Mutating an antibody Fv against an SDR family oxidoreductase

Target, an SDR family NAD(P)-dependent oxidoreductase from Bacillota: MKTLLVTGGTDGIGKGIATHYLKKGDRVIVIGSSVAKGNLYLSESTQLGVEERAIFLQADLSSVKEDKRIIEEVKSRFHSLDMVVFSATSHKTKKEYTETQEGFEFSFTLSYLSRFVLSFGFKELLGKIGCSHYR

Starting Fv, with heavy (HC) and light (LC) chains each numbered sequentially: VH: EVQLVQSGAEVKKPGASVKVSCKASGYTFTDYRMYWVRQAPGQGLEWIGEIDPEFRETNFNEKFKSRATLTVDTSTSTAYLELSSLRSEDTAVYYCARLYSFDYWGQGTLVTVSS VL: DIQMTQSPSSLSASVGDRVTITCKASQNIYTFLAWFQQKPGKAPKGLIYSASSLQSGVPSRFSGSGSGTDFTLTISSLQPEDFATYYCQQRDSEPLTFGQGTKVEIK

This is the structural model for those sequences.
Amino acid sequence: MKTLLVTGGTDGIGKGIATHYLKKGDRVIVIGSSVAKGNLYLSESTQLGVEERAIFLQADLSSVKEDKRIIEEVKSRFHSLDMVVFSATSHKTKKEYTETQEGFEFSFTLSYLSRFVLSFGFKELLGKIGCSHYR
Amino acid sequence: EVQLVQSGAEVKKPGASVKVSCKASGYTFTDYRMYWVRQAPGQGLEWIGEIDPEFRETNFNEKFKSRATLTVDTSTSTAYLELSSLRSEDTAVYYCARLYSFDYWGQGTLVTVSS
Amino acid sequence: DIQMTQSPSSLSASVGDRVTITCKASQNIYTFLAWFQQKPGKAPKGLIYSASSLQSGVPSRFSGSGSGTDFTLTISSLQPEDFATYYCQQRDSEPLTFGQGTKVEIK
């Protein structure tokens, strides 16, 4: 069994990736901001018989404070990660300058800063086999 | 209905190789890993290894790594276990199985290794 | 490698008895444990996945419990068809490992 973490894994391509690896017998941690979409992910996992390997962690990944919280939670619950997939994105398609609680631009924080923070935070879990994160 | 149907019993001499087939039906073959497990007469179960049919990625129990080969033919939804340099202690029933997402087992293939 | 130790190695019980089989892992495997039934000359049959989830078509007299290192399979009312050997298997880490089996004999 491998352990994967997928940001934005409750919807879109990220959910497709999560479901695919769950069927293969892997444990998949999905991170998403929507509790409703997270609960749907968990209920669908029960229908597939994979519920014990399907983990949902709620977080607003545009918040650096929440990125750090998620890093510590994952470190406390899991021995290692075999893959991290960064698929979280903003659904805001036009504008614009939207700030996070920490005063960063929302689309920048979600797309770049959170990936940077999470990549450093998960470094020791991605361990021994020259871990890569990719989409 | 998920079914795993294995090839028939084999009798081999020490030093030979055996190739066991496992034909899958009732599900999308490339979505699930295939596992190989053996059971010597009167003994417990032993994991040999696994293969991901989509990417052909394999993982082996270290005990078998030098002698076992796992392959697939996705056009026929068939998995193969080849075990080389056979010894008398390799006499066992060999199973293919789909695990983790409801468990399904093949009927088993008896491989007898005798001089 | 994660060692799986079953207890007892064998037991004899009467029809209607409550039977309990334990499985201990050498390290934390969370809930990634399965239970199998095997009758003589037959393939293993899945009973429980994820420590406590009953596989489809398995009678409700079978139940599983536990997490971490200590796990239990319970048969609430033993039936004649439950004569078999029972195995646990951990699915947390490779290599996948099985318990040595528990033979259940009906008096």

All structures and outcomes here were computed rather than measured, and real binding may differ.

1. The first design was HC T30D + HC R33E. HC T30 had made a backbone hydrogen bond to target K24, while HC R33 had contacted target K24 and formed a salt bridge with target D26. With both swapped in, the Fv ended up a weaker predicted binder than the start, which remained the incumbent. No reliable pose emerged. The new acids may have repelled target D26, though neither was tested alone.

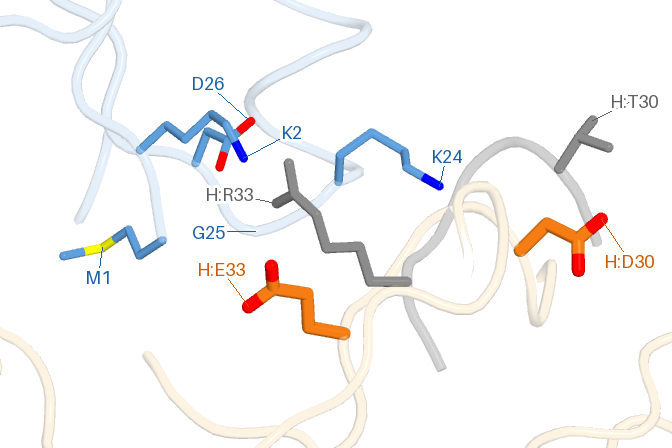
HC T30D + HC R33E near target K2, K24 and D26, with old side chains gray, new ones orange and target residues blue. Dashes in these pictures mark polar contacts in a single prediction; the discussion ignores those that don't recur across predictions.

2. In HC S101E + LC D92Y, the serine had hydrogen-bonded to target R53 and the aspartate had grazed target R27. Predicted affinity came out behind the incumbent's. The Fv could not be placed with confidence, so contacts offered no explanation.

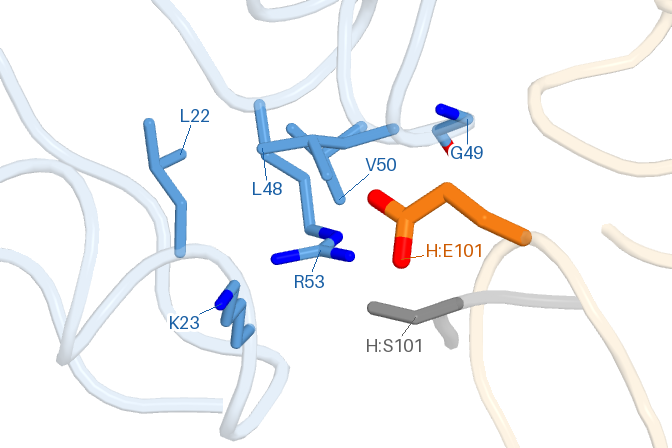
HC S101E overlaid on the earlier pose, near target G49, V50 and R53.

3. LC S50I replaced a CDR-L2 serine that only brushed target E52. The variant was expected to fall short of the incumbent in binding. Its pose was uncertain, but a branched hydrophobic side chain may have fitted poorly beside target E51 and E52.

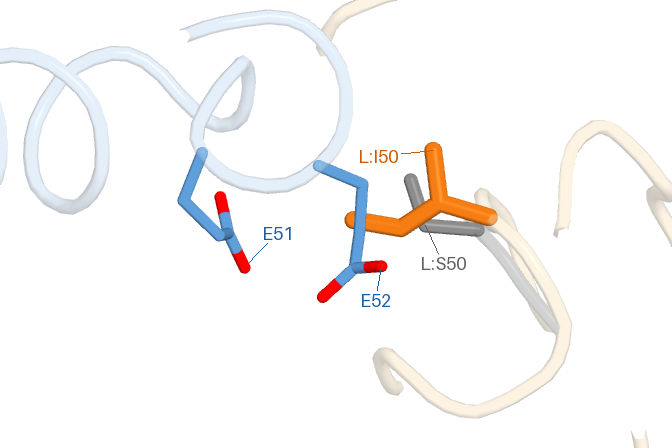
LC S50I overlaid on the earlier pose, beside target E51 and E52.

4. HC Y100L changed a CDR-H3 tyrosine that lay against target M1 and R53, with a backbone hydrogen bond to the latter. The modelled interaction benefited, and this design became the incumbent. Leucine kept the backbone bond and rested on target G25. HC F102 gained contact with target Q47, while HC S101 lost its bond to target R53. The smaller side chain probably let the loop settle more comfortably.

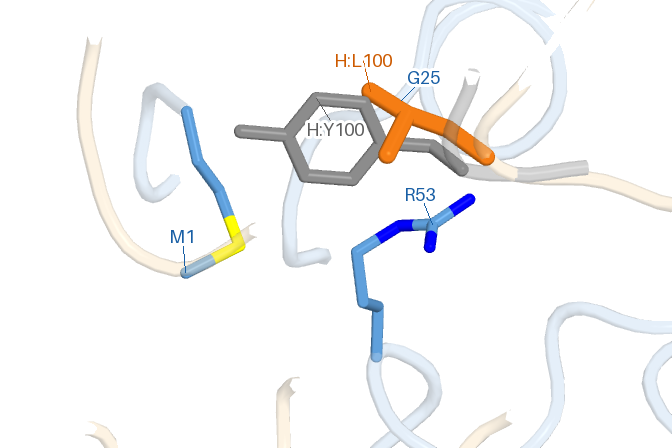
HC Y100L with target M1, G25 and R53.

5. HC L100Y + LC F32M restored the tyrosine in place of the leucine on target G25, and replaced a ring that touched target M1, E52 and R53. The Fv ended up a far weaker predicted binder than the incumbent, with no dependable pose. Undoing design 4 probably contributed, and the methionine's share was unknown.

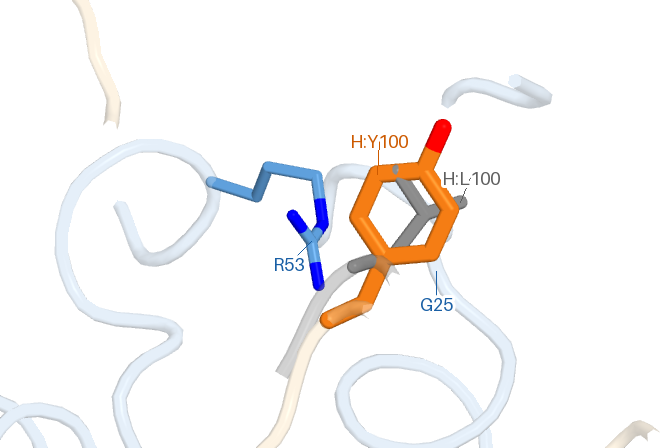
HC L100Y overlaid on the earlier pose, near target G25 and R53.

6. LC F32R + LC Y49R replaced two aromatics. The phenylalanine had touched target M1, E52 and R53, and the framework tyrosine had contacted target G49 and hydrogen-bonded to target E51. Predicted affinity came out ahead of the incumbent's, and both mutations were kept. LC R49 retained target G49 and formed a salt bridge with target E51. LC R32 lay along target E52 and made a backbone hydrogen bond to it, despite the like charge of target R27 nearby. Added positive charge plausibly suited these adjacent glutamates, though neither arginine could be credited alone.

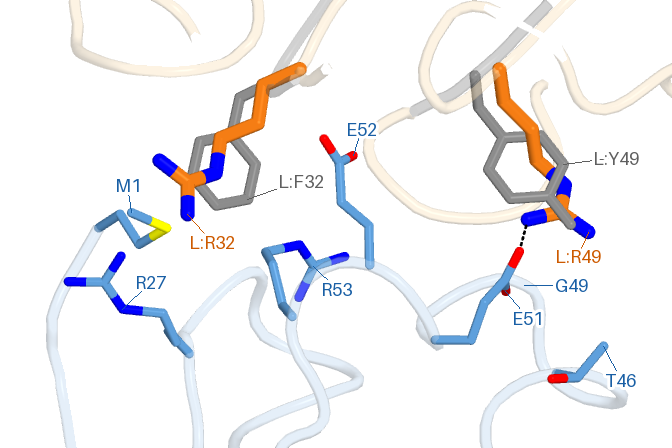
LC F32R + LC Y49R with target R27, G49, E51 and E52.

7. In HC Y35D + LC S53L, the tyrosine had lacked any persistent target contact and the serine had just reached target E51. The variant was expected to surpass the incumbent in binding, and both mutations were carried forward. LC L53 and LC R49 now pressed against target E51, while LC R49 and LC R32 gained hydrogen bonds to the backbones of target T46 and E52, respectively. A few contacts elsewhere were lost. Closer packing around target E51 may have helped, but HC D35, also without lasting contact, could have acted indirectly.

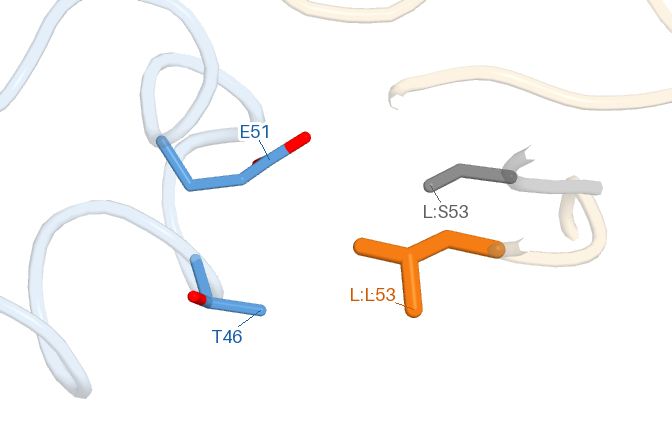
LC S53L with target T46 and E51.

8. HC D31N + HC S101E altered an aspartate salt-bridged to target K23 and a serine that skimmed target L48, G49 and V50. The modelled interaction suffered greatly relative to the incumbent. HC N31 scarcely reached target K23. HC E101 gained a salt bridge with target R53 but sat near the negative charge of target E52, and HC R33 and HC D52 lost packing against target K24. Repulsion and the loosened hold on the lysines probably outweighed the new contacts.

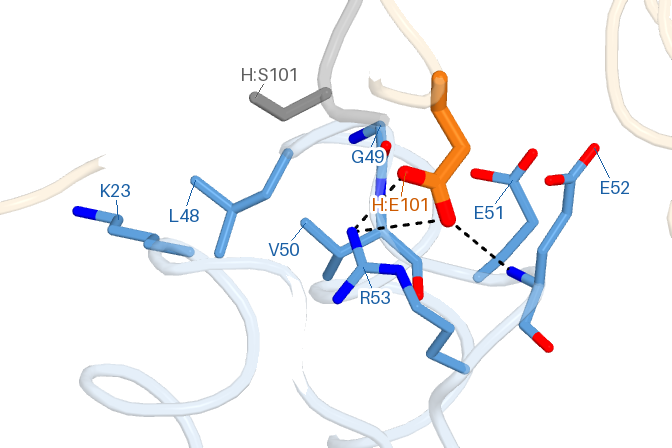
HC S101E among target G49, V50, E52 and R53.

9. HC Y32E + HC S101N replaced a tyrosine resting on target K23 and the same lightly engaged serine. With these swapped in, the Fv ended up a weaker predicted binder than the incumbent. HC N101 hydrogen-bonded to target R53 and the backbone of target K23, but HC E32 made little contact and HC D31 lost its salt bridge. As in design 8, disturbing CDR-H1 at target K23 was a plausible cost.

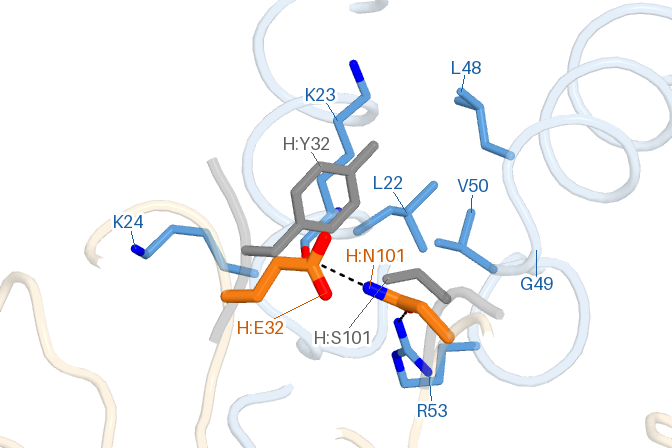
HC Y32E + HC S101N with target K23, K24 and R53.

10. HC N59G + LC L33I changed residues in marginal contact with target M1 and E52, respectively. Predicted affinity came out about even, and the incumbent stayed. HC G59 made no lasting contact, LC I33 remained marginal, and LC R49 lost its packing against target G49. Both mutated positions seemed peripheral.

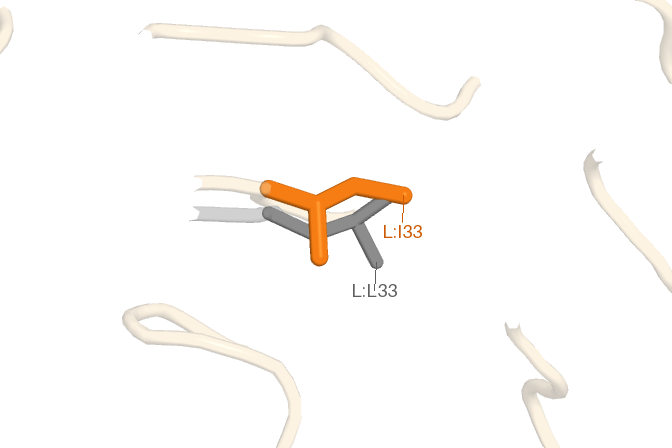
LC L33I, with no target residue close enough to be drawn.

11. HC L100E replaced the leucine that sat on target G25 and made a backbone bond to target R53. The variant was expected to fall far short of the incumbent in binding. No trustworthy pose was obtained. Burying a carboxylate where leucine had packed probably carried a heavy cost in lost hydration.

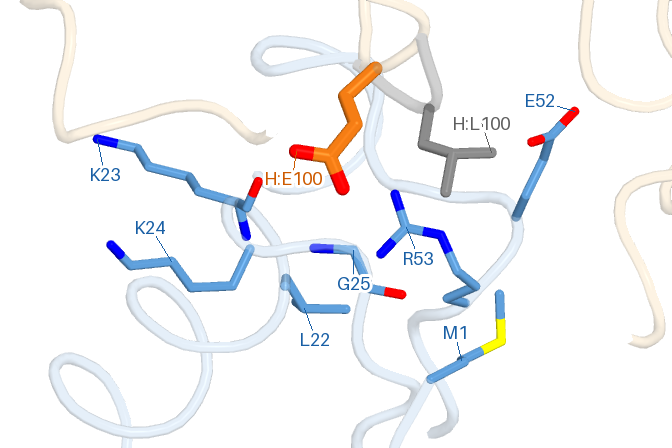
HC L100E overlaid on the earlier pose, near target G25, E52 and R53.

12. LC S50G removed a side chain that by now touched and hydrogen-bonded to target E51. The modelled interaction suffered relative to the incumbent. Glycine preserved the backbone bond to target E52 but lost target E51, and HC E57 lost its salt bridge with target K2. Together with design 3, this suggested that the position needed a small side chain able to hydrogen-bond.

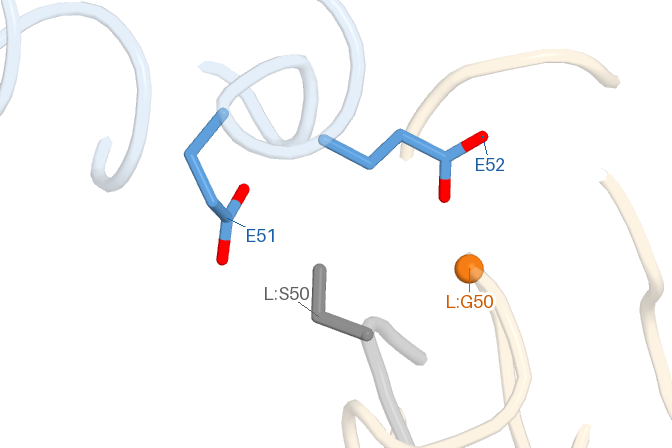
LC S50G with target E51 and E52.

13. LC R32I + LC L53S replaced the arginine bonded to the backbone of target E52 and the leucine lying on target E51. The Fv ended up a weaker predicted binder than the incumbent. LC I32 touched target E52 without the hydrogen bond. LC S53 hydrogen-bonded to target E51, but neither it nor LC R49 packed against that residue. A looser fit around both glutamates was the likely cause.

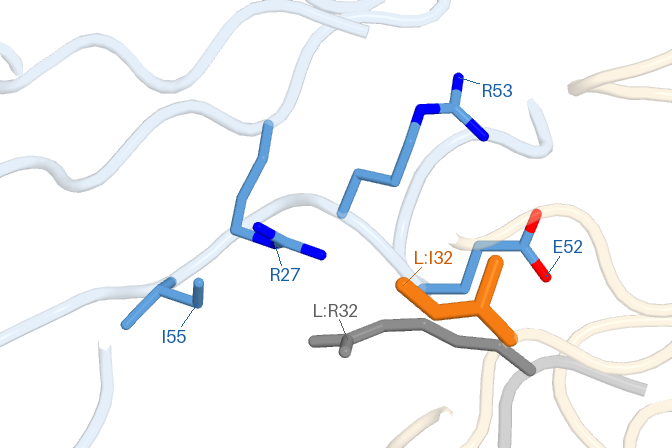
LC R32I with target R27, E52, R53 and I55.

14. HC L100F + HC F102W enlarged the leucine on target G25 and the phenylalanine covering target Q47, L48 and G49. Predicted affinity came out behind the incumbent's. HC F100 kept the leucine's contacts and HC W102 bonded to the backbone of target Q47, but LC R32 lost its hold on target E52 and HC E57 its bridge to target K2. A bulkier CDR-H3 may have shifted the Fv.

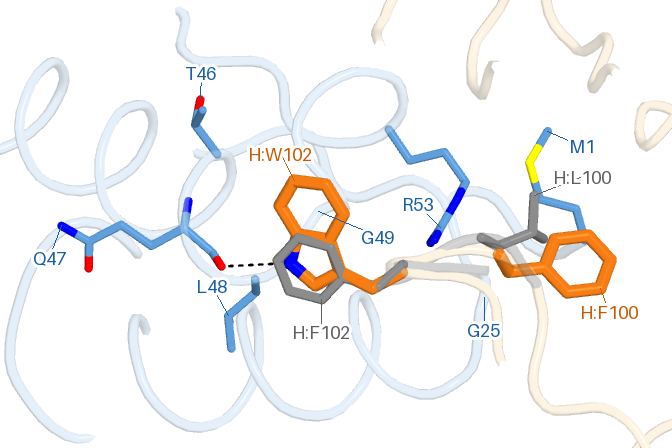
HC L100F + HC F102W with target G25, Q47, L48, G49 and R53.

15. In HC S101G + LC D92S, the serine had skimmed target L48, G49 and V50, while the aspartate had held target R27 through a salt bridge and a backbone hydrogen bond. The variant was expected to fall far short of the incumbent in binding. HC G101 only brushed target G49, and LC S92 hardly reached target M1 and R27. The lost bridge was a likely cause, although glycine may also have loosened CDR-H3.

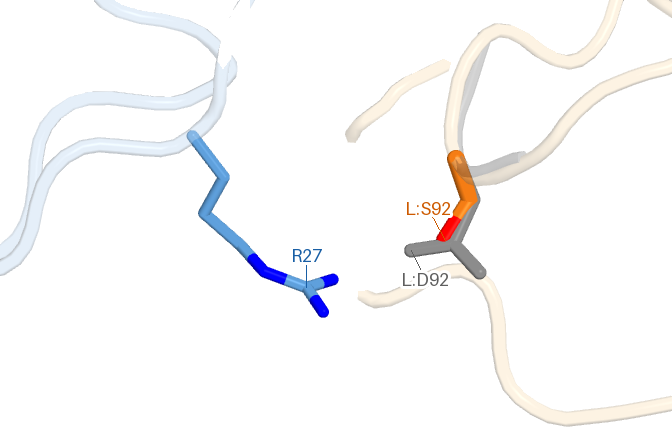
LC D92S with target R27.

Design 7 was the best overall, carrying HC Y35D + HC Y100L + LC F32R + LC Y49R + LC S53L. It was predicted to bind far better than the start, with moderate confidence in the modelled interface.

Final sequence: VH: EVQLVQSGAEVKKPGASVKVSCKASGYTFTDYRMDWVRQAPGQGLEWIGEIDPEFRETNFNEKFKSRATLTVDTSTSTAYLELSSLRSEDTAVYYCARLLSFDYWGQGTLVTVSS VL: DIQMTQSPSSLSASVGDRVTITCKASQNIYTRLAWFQQKPGKAPKGLIRSASLLQSGVPSRFSGSGSGTDFTLTISSLQPEDFATYYCQQRDSEPLTFGQGTKVEIK

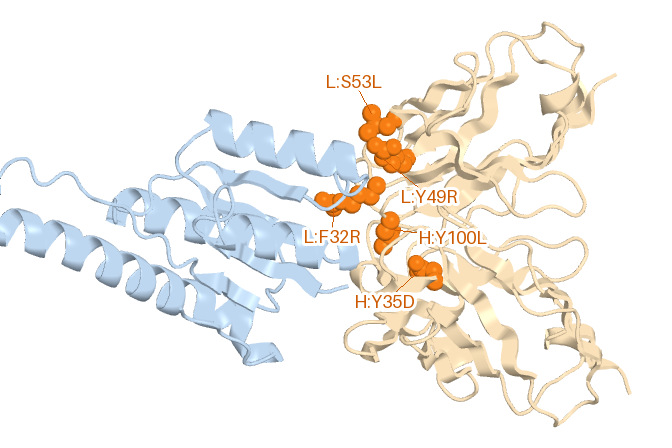
The final complex, with the target pale blue, the Fv pale orange and side chains that differ from the start as orange spheres.

The predictions favored matching charge patch by patch. Acids met the target's basic residues: HC D31 at target K23, HC D52 and HC E54 at target K24, HC E57 at target K2, and LC D92 at target R27. Target E51 and E52 were best served by arginines at LC 32, 49 and 91, alongside the small, polar LC S50 and hydrophobic LC L53. In CDR-H3, the preferred packing came from leucine at HC 100 against target G25 and phenylalanine at HC 102 across target Q47 to G49.

The predictions disfavored tyrosine or glutamate at HC 100, and isoleucine or glycine at LC 50. Paired mutations also argued, less directly, against enlarging HC L100 and HC F102, replacing HC S101, or giving up the salt bridges to target K23 and R27.